Engineer: The target is a carrier domain-containing protein from Agathobacter rectalis. Structures and outcomes here are all computed, not measured: each design is judged on its modelled complex with the target and the score given to that interface.
Target sequence: MSREDVLKKVINIYSDIVEENTGERPIVEENTVISREDGFDSLGIVDFFVAVEEECGVDLEDSIVQIREASVIENLVDIIYGRILG
Starting binder: EEEEEEEEERRREKRMFKYLFAWVILEKIEEEGEEADREEEEEIIARYLDEAEDLIEEAVDPFEEIQKQGDPRERKQAMFDLALDIAQEVIEQQ

Here is the predicted structure of the unmutated complex.
Amino acid sequence: MSREDVLKKVINIYSDIVEENTGERPIVEENTVISREDGFDSLGIVDFFVAVEEECGVDLEDSIVQIREASVIENLVDIIYGRILG
Amino acid sequence: EEEEEEEEERRREKRMFKYLFAWVILEKIEEEGEEADREEEEEIIARYLDEAEDLIEEAVDPFEEIQKQGDPRERKQAMFDLALDIAQEVIEQQ
């Protein structure tokens, strides 16, 4: 699985979660800032963890703090891709 | 068929609750005002996940019941409250 594949999956998953919570689908790119006040709240992040494990086949239990500290989509991609490379 | 779908959904629910529990633990660590570094926080979360394994398994049925509620805000609050109750119980067993 390439980094580009991971990026596409992360963008789709994040966009789906924010749309579900806010009613509007955001335009998401690698440099999009992750906002704690939009649709990416505590339960949204949990949905993200589960969806990423399902689509990318990686366990994120060791990456919870890193993902909480992520500020842009690129950070999430790099964390997840790093787990794939393992 | 239906049994396989229900079991897969239960495993997904268990993973979801497990992440919610871990998130709640992280918030409690940070609430106490001590900044642990990232590695320390990850280790603390891993320990609580291990200690709470039986409680997490027992919580899957109530967690599934909560998700059947119709109001999204009440559902979200109840899920968070369930995770918080279990986190508090595990912390008190320390």
The first round makes L20F + E41V. What do the old residues do?

Analyst: Binder L20, on helix 1, rests against target L43 and V46. Binder E41, on helix 2, sits near target E69, a like charge. The double substitution is level with the parent by the score, so the parent stays. F20 keeps both contacts and V41 gains target V65. Swapping one greasy side chain for another probably changes little at position 20.

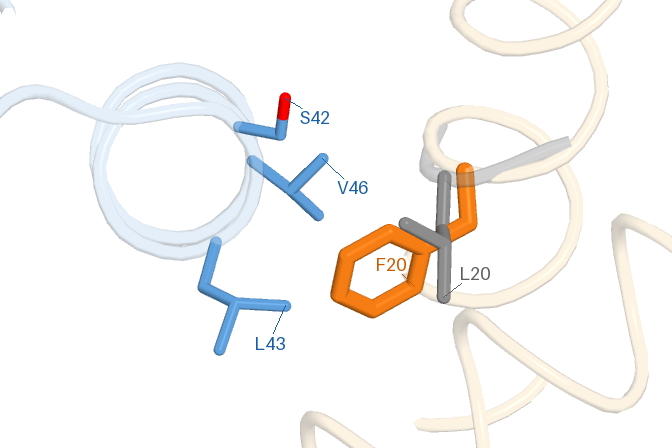
L20F on the binder, with the old side chain gray, the new one orange and target residues S42, L43 and V46 blue. These views use one predicted model apiece and draw its polar contacts as dashes; the text counts only contacts that most of the models share.

Engineer: Next, from the same parent, is R12Y + K76L. What is at stake?

Analyst: Two positive charges. Binder R12, on helix 1, touches target V50 and E54 and forms a salt bridge with E54. Binder K76, on helix 3, pairs with target D41 and touches L43. The pair is inferior by the score, and the parent stays. Y12 still meets V50 and L76 still meets L43, but both salt bridges are gone. Losing positive charge beside acidic residues is a likely reason, though the round can't say which loss matters more.

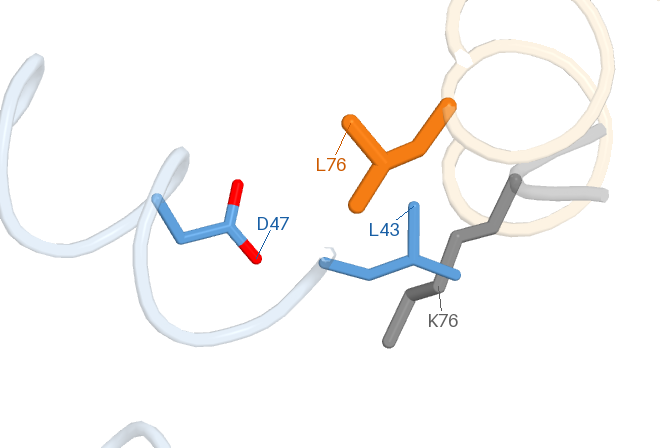
K76L on the binder, with the old binder laid onto the new pose, near target L43 and D47.

Engineer: R15M + L20I stays on helix 1. How does it fare?

Analyst: Binder R15 bridges target E53 and D59, while L20 covers L43 and V46. By the score the result is neither superior nor inferior, so the parent is kept. M15 lies against target V50 and E53, and I20 keeps only V46. The new nonpolar contact at V50 may offset the lost charge pairing.

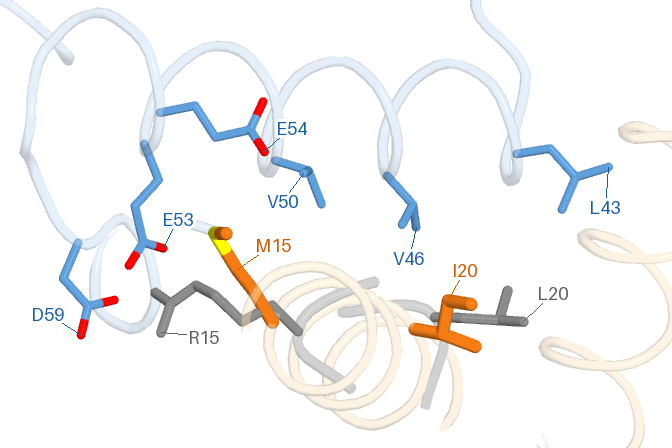
R15M and L20I on the binder, near target L43, V46, V50, E53, E54 and D59.

Engineer: L20F returns, now with a different partner: L20F + E41I. Does isoleucine at 41 change the picture?

Analyst: The starting contacts are the same: L20 on target L43 and V46, E41 close to E69. Again the score barely separates the design from its parent, which remains in place. F20 holds L43 and V46, and I41 reaches V65. As with valine, removing a like charge and adding a nonpolar contact seems acceptable at 41, without a visible gain.

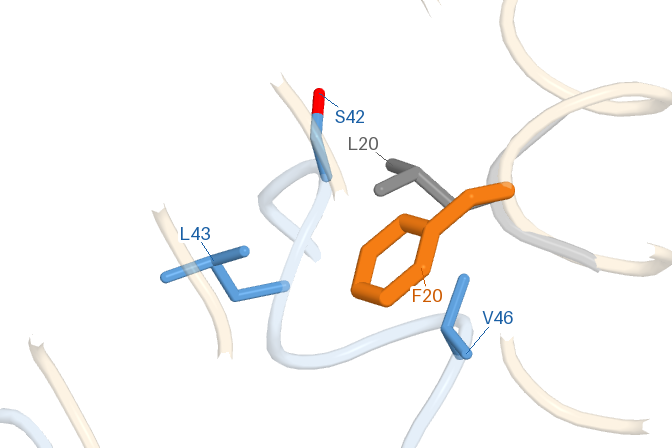
L20F on the binder, near target S42, L43 and V46.

Engineer: K18H + E30N alters two charged positions on helix 1. What do they hold?

Analyst: Binder K18 forms a salt bridge with target E61, and binder E30 forms one with target R68. The round is on a par with the parent by the score, and nothing is carried forward. H18 hydrogen-bonds to E61 and touches it. N30 has almost no contact with R68, but neighbouring binder E27 now pairs with that arginine, which may compensate.

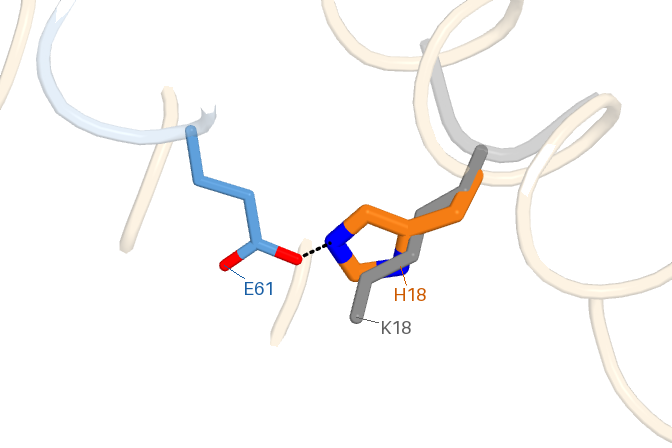
K18H on the binder, near target E61.

Engineer: E27D + I45M comes next. Both old residues look marginal.

Analyst: They are: binder E27, on helix 1, only grazes target S42 and R68, and binder I45, on helix 2, only grazes I64 and V65. The score hardly moves, so the parent stands. D27 forms a salt bridge with R68 and M45 settles against I64. These modest gains at the edge of the interface apparently add little predicted affinity.

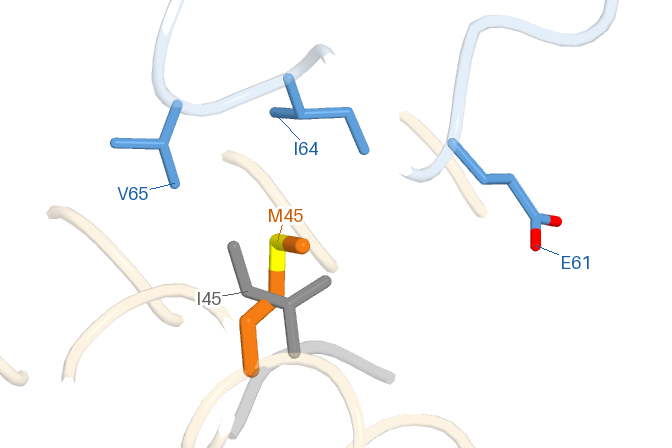
I45M on the binder, near target E61, I64 and V65.

Engineer: Y19F + R38S removes a hydroxyl and a long charged side chain. What did they contribute?

Analyst: Binder Y19, mid-helix 1, spans target V46, F49, E53, L60, E61 and I64, with hydrogen bonds to E53 and to the backbone of L60. Binder R38, on helix 2, touches V65 and Q66 and pairs with E69. The outcome matches the parent by the score, and the parent is retained. F19 loses both hydrogen bonds but still covers I45, F49, L60 and I64; S38 hydrogen-bonds to E69. The retained aromatic ring may do much of the work at 19.

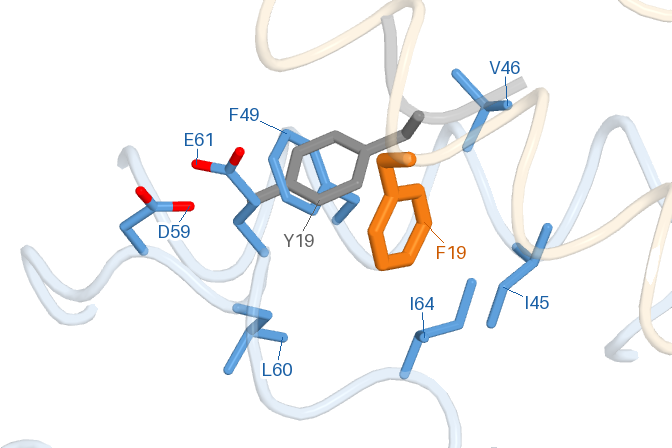
Y19F on the binder, near target I45, V46, F49, D59, L60, E61 and I64.

Engineer: And A22P + E30Q, both on helix 1?

Analyst: Binder A22 is only just within reach of target I64, and E30 pairs with R68. No real difference from the parent appears in the score, so neither substitution is kept. P22 makes firmer contact with I64, while Q30 swaps the salt bridge for a hydrogen bond and contact with R68. A polar, uncharged side chain can evidently still engage that arginine.

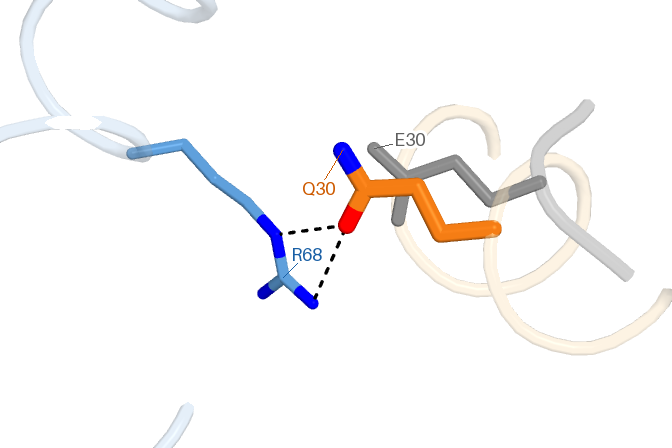
E30Q on the binder, near target R68.

Engineer: W23L + E41K shrinks a large aromatic on helix 1 and reverses a charge on helix 2. What happens?

Analyst: Binder W23 touches target S42, I45, F49, I64 and R68 and hydrogen-bonds to S42; E41 is the residue near E69. This design is superior by the score and becomes the parent. L23 keeps S42, I45 and I64 with a smaller side chain, and K41 rests on V65. Replacing a negative charge near E69 with a positive one is a plausible help, but the two substitutions are not separated.

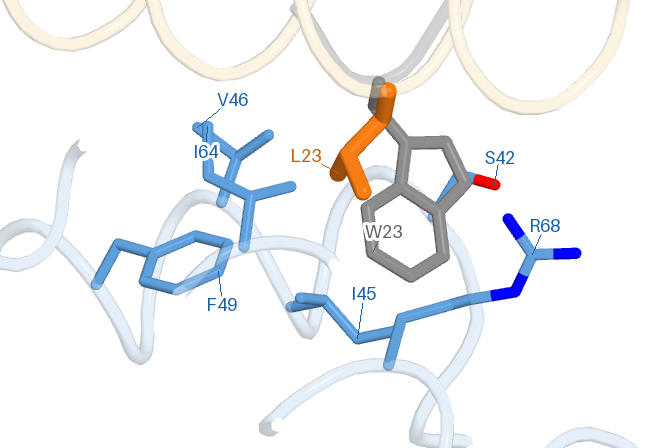
W23L on the binder, near target S42, I45, V46, F49, I64 and R68.

Engineer: From the new parent, R12Y + L23G. What does each give up?

Analyst: R12 offers contact with target V50 and a salt bridge with E54; L23 offers nonpolar contact with S42, I45 and I64. The double substitution is inferior by the score, so the parent holds. Y12 keeps V50 without the bridge, and G23 is left with a faint contact to R68. Glycine has no side chain to fill the space, a likely part of the loss.

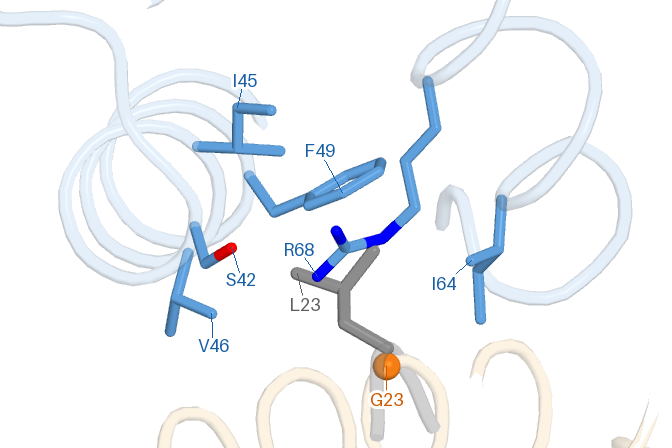
L23G on the binder, near target S42, I45, V46, F49, I64 and R68.

Engineer: R12E + Y19A changes a charge and removes a ring. Same parent?

Analyst: Same parent. R12 pairs with target E54, and Y19 touches V46, F49, V50 and E61 while hydrogen-bonding to E53 and the L60 backbone. The result is inferior by the score and is dropped. E12 now faces E54 with a like charge, and A19 reaches only F49. Repulsion at 12 and lost contact at 19 both fit the drop; their shares are unknown.

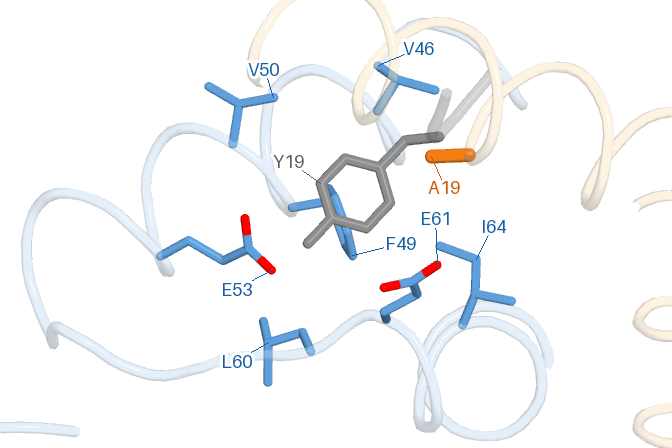
Y19A on the binder, near target V46, F49, V50, E53, L60, E61 and I64.

Engineer: L20M + K41V is the next pair. Where does it land?

Analyst: L20 sits on target L43 and V46, K41 on V65. By the score the design is inferior, and the parent remains. M20 keeps V46 but loses L43; V41 still touches V65. Binder E42 also loses its contact with I64 and its hydrogen bond to that residue's backbone. The reduced contact may contribute, but the round doesn't isolate either substitution.

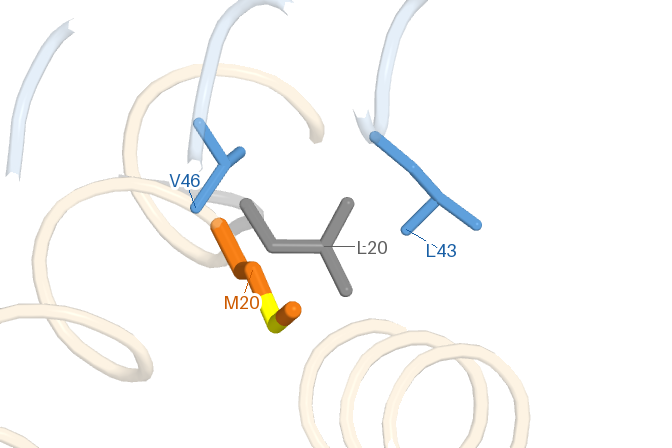
L20M on the binder, near target L43 and V46.

Engineer: R12H + R15H replaces two arginines on helix 1. What do they do in this parent?

Analyst: R12 touches target V50 and bridges E54; R15 touches and bridges E53. The pair is inferior by the score, so both arginines stay. H12 has no steady contact, while H15 hydrogen-bonds to E53 and E61. Histidine is shorter and usually less charged than arginine, a reasonable explanation beside these acids.

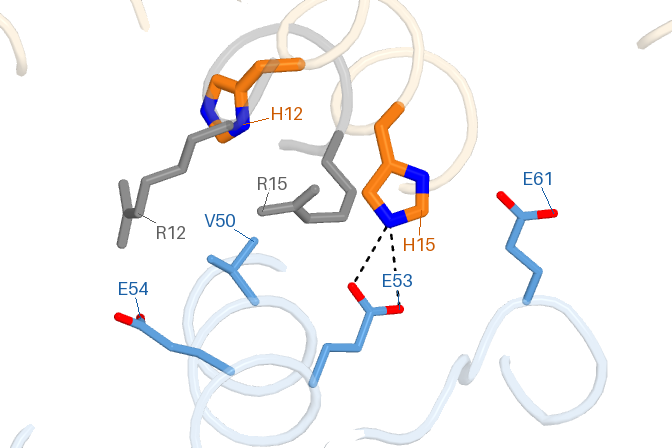
R15H and R12H on the binder, near target V50, E53, E54 and E61.

Engineer: K18M + R38S removes two positive charges. What follows?

Analyst: K18 touches and bridges target E61; R38 touches V65 and Q66 and bridges E69. Even so, the design is superior by the score and becomes the parent. M18 stays against E61, S38 hydrogen-bonds to E69, and binder R15 now bridges E61. That replacement bridge may cover the charge lost at 18. Credit belongs to the pair.

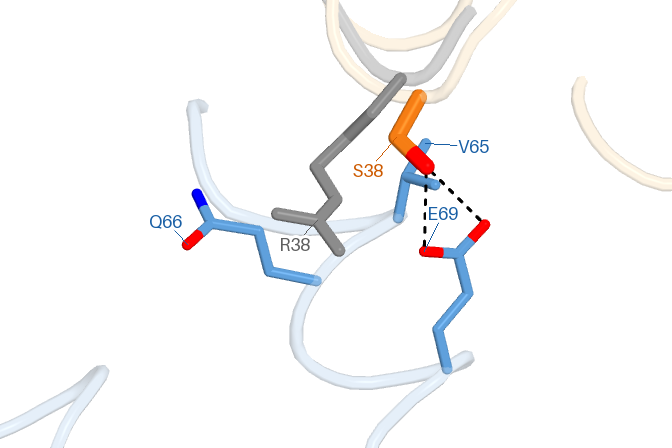
R38S on the binder, near target V65, Q66 and E69.

Engineer: On that parent, E30D + F80L. What are the old contacts?

Analyst: E30 bridges target R68, and F80, on helix 3, touches S42 and L43. The round is far inferior by the score, and the parent is unchanged. D30 keeps its bridge, whereas L80 has only a weak contact with L43. The lost aromatic surface at 80 is the likelier cause, though not a proven one.

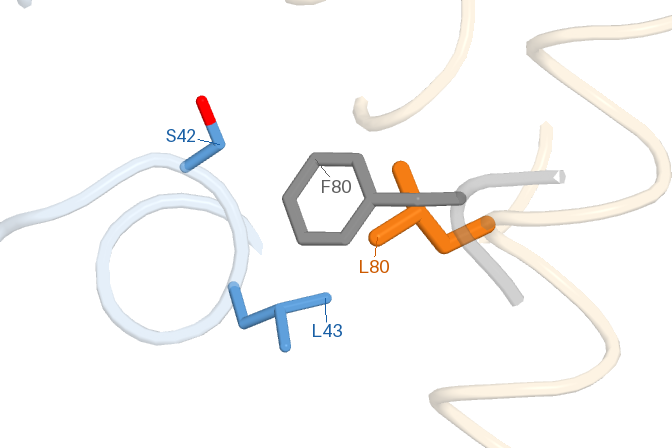
F80L on the binder, near target S42 and L43.

Engineer: E42Q + Q67M alters helix 2. Does either residue matter to the target?

Analyst: E42 does: it touches target S63, I64 and V65 and hydrogen-bonds to the backbone of I64, V65 and Q66. Q67 has no steady target contact. The score is essentially unchanged, so the parent continues. Q42 hydrogen-bonds to the backbone of E61, I64 and V65; M67 still touches nothing on the target. Glutamine can keep this kind of bonding without the charge.

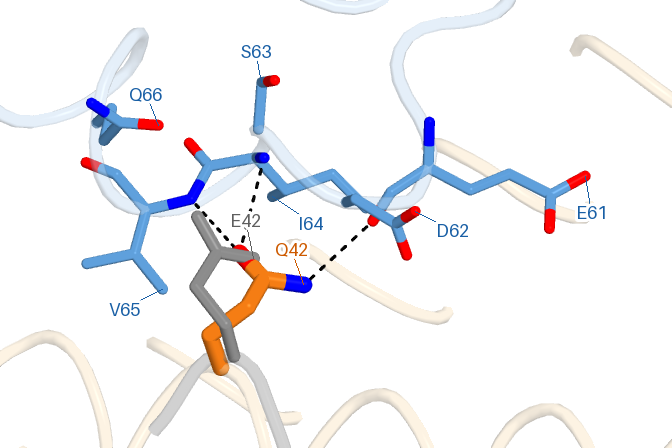
E42Q on the binder, near target E61, D62, S63, I64, V65 and Q66.

Engineer: E42Q comes again with a new partner: M16L + E42Q. What does 16 contribute?

Analyst: Binder M16, on helix 1, touches target V50, while E42 has the contacts just described. The design ties with its parent by the score, and the parent remains. L16 reaches V46 as well as V50, and Q42 repeats its backbone hydrogen bonds. One nonpolar side chain seems able to stand in for another at 16.

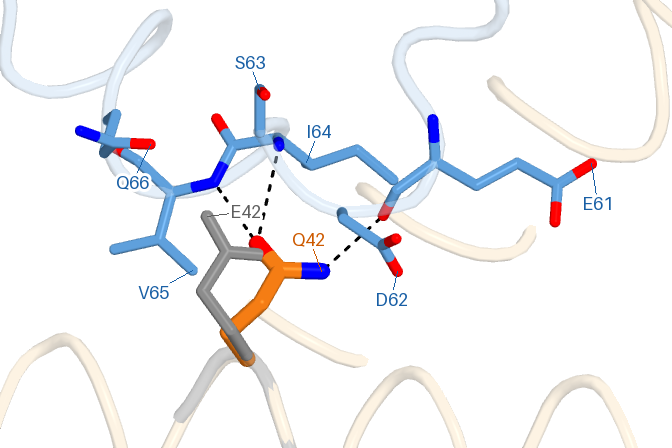
E42Q on the binder, near target E61, D62, S63, I64, V65 and Q66.

Engineer: Y19F + A59N revisits the tyrosine. Is A59 at the interface?

Analyst: No, A59 is on helix 2 without steady target contact. Y19 touches target V46, F49, E53, L60, E61 and I64 and hydrogen-bonds to E53 and the L60 backbone. The round is far inferior by the score, and the parent stays. F19 keeps most of the nonpolar contact but loses both hydrogen bonds; N59 touches nothing. Since Y19F was tolerated in an earlier parent with another partner, the contacts don't settle the cause.

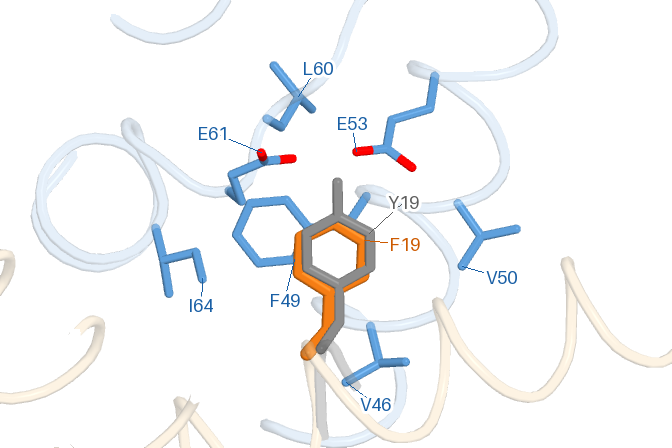
Y19F on the binder, near target V46, F49, V50, E53, L60, E61 and I64.

Engineer: E39A + E42Q: is 39 in contact?

Analyst: Binder E39, on helix 2, has no steady target contact; E42 again grips the 63–66 stretch. The score shows no meaningful change, so the parent is kept. A39 remains out of contact, and Q42 bonds to the backbone of E61, I64 and V65 as before. Charge at 42 again looks dispensable.

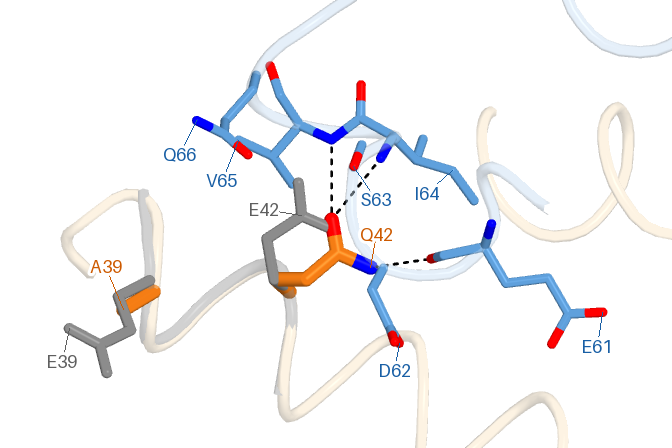
E42Q and E39A on the binder, near target E61, D62, S63, I64, V65 and Q66.

Engineer: Which design is best overall, then?

Analyst: The parent carrying W23L + E41K + K18M + R38S. It is far superior to the starting binder by the score, and its modelled interface is confident. Whether it really binds is unknown.
Best design: EEEEEEEEERRREKRMFMYLFALVILEKIEEEGEEADSEEKEEIIARYLDEAEDLIEEAVDPFEEIQKQGDPRERKQAMFDLALDIAQEVIEQQ

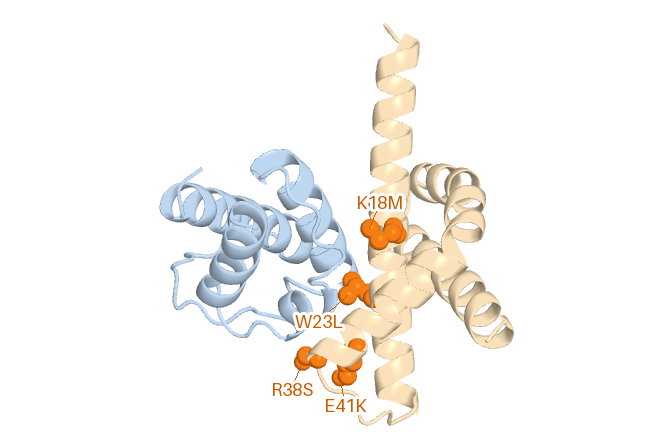
The whole final complex, with the target pale blue, the binder pale orange and the side chains that differ from the start as orange spheres.

Engineer: What does this target want from a binder?

Analyst: The predictions favor a nonpolar core on helix 1, facing target V46, F49 and I64, with positive charge placed beside the target's acids. At 19, a large aromatic looks right: alanine appears in an inferior round, and phenylalanine gives mixed results. At 23, leucine is favored over glycine, and it arrives in a superior round when it replaces tryptophan. At 20, leucine, phenylalanine and isoleucine all seem workable; methionine is doubtful.

Arginine at 12 is the most consistent charge lesson. Tyrosine, glutamate and histidine there all fall in inferior rounds, always with a partner substitution. Arginine at 15 suits E53 and E61, though methionine is tolerated once. Lysine at 76 is worth keeping near D41, with less certainty. Not every charge is needed: methionine at 18 and serine at 38 belong to the best design.

On helix 2, position 42 needs a side chain that hydrogen-bonds to the target's backbone around I64 and V65; glutamate and glutamine both serve. Lysine at 41 is a sensible choice near E69. On helix 3, phenylalanine at 80 should stay against S42 and L43.

Avoid negative charge facing E54, glycine at 23 and a smaller side chain at 80. Treat A59N with caution too, even away from the target. Most of these substitutions were tried in pairs, so they are leads to test singly, not settled rules.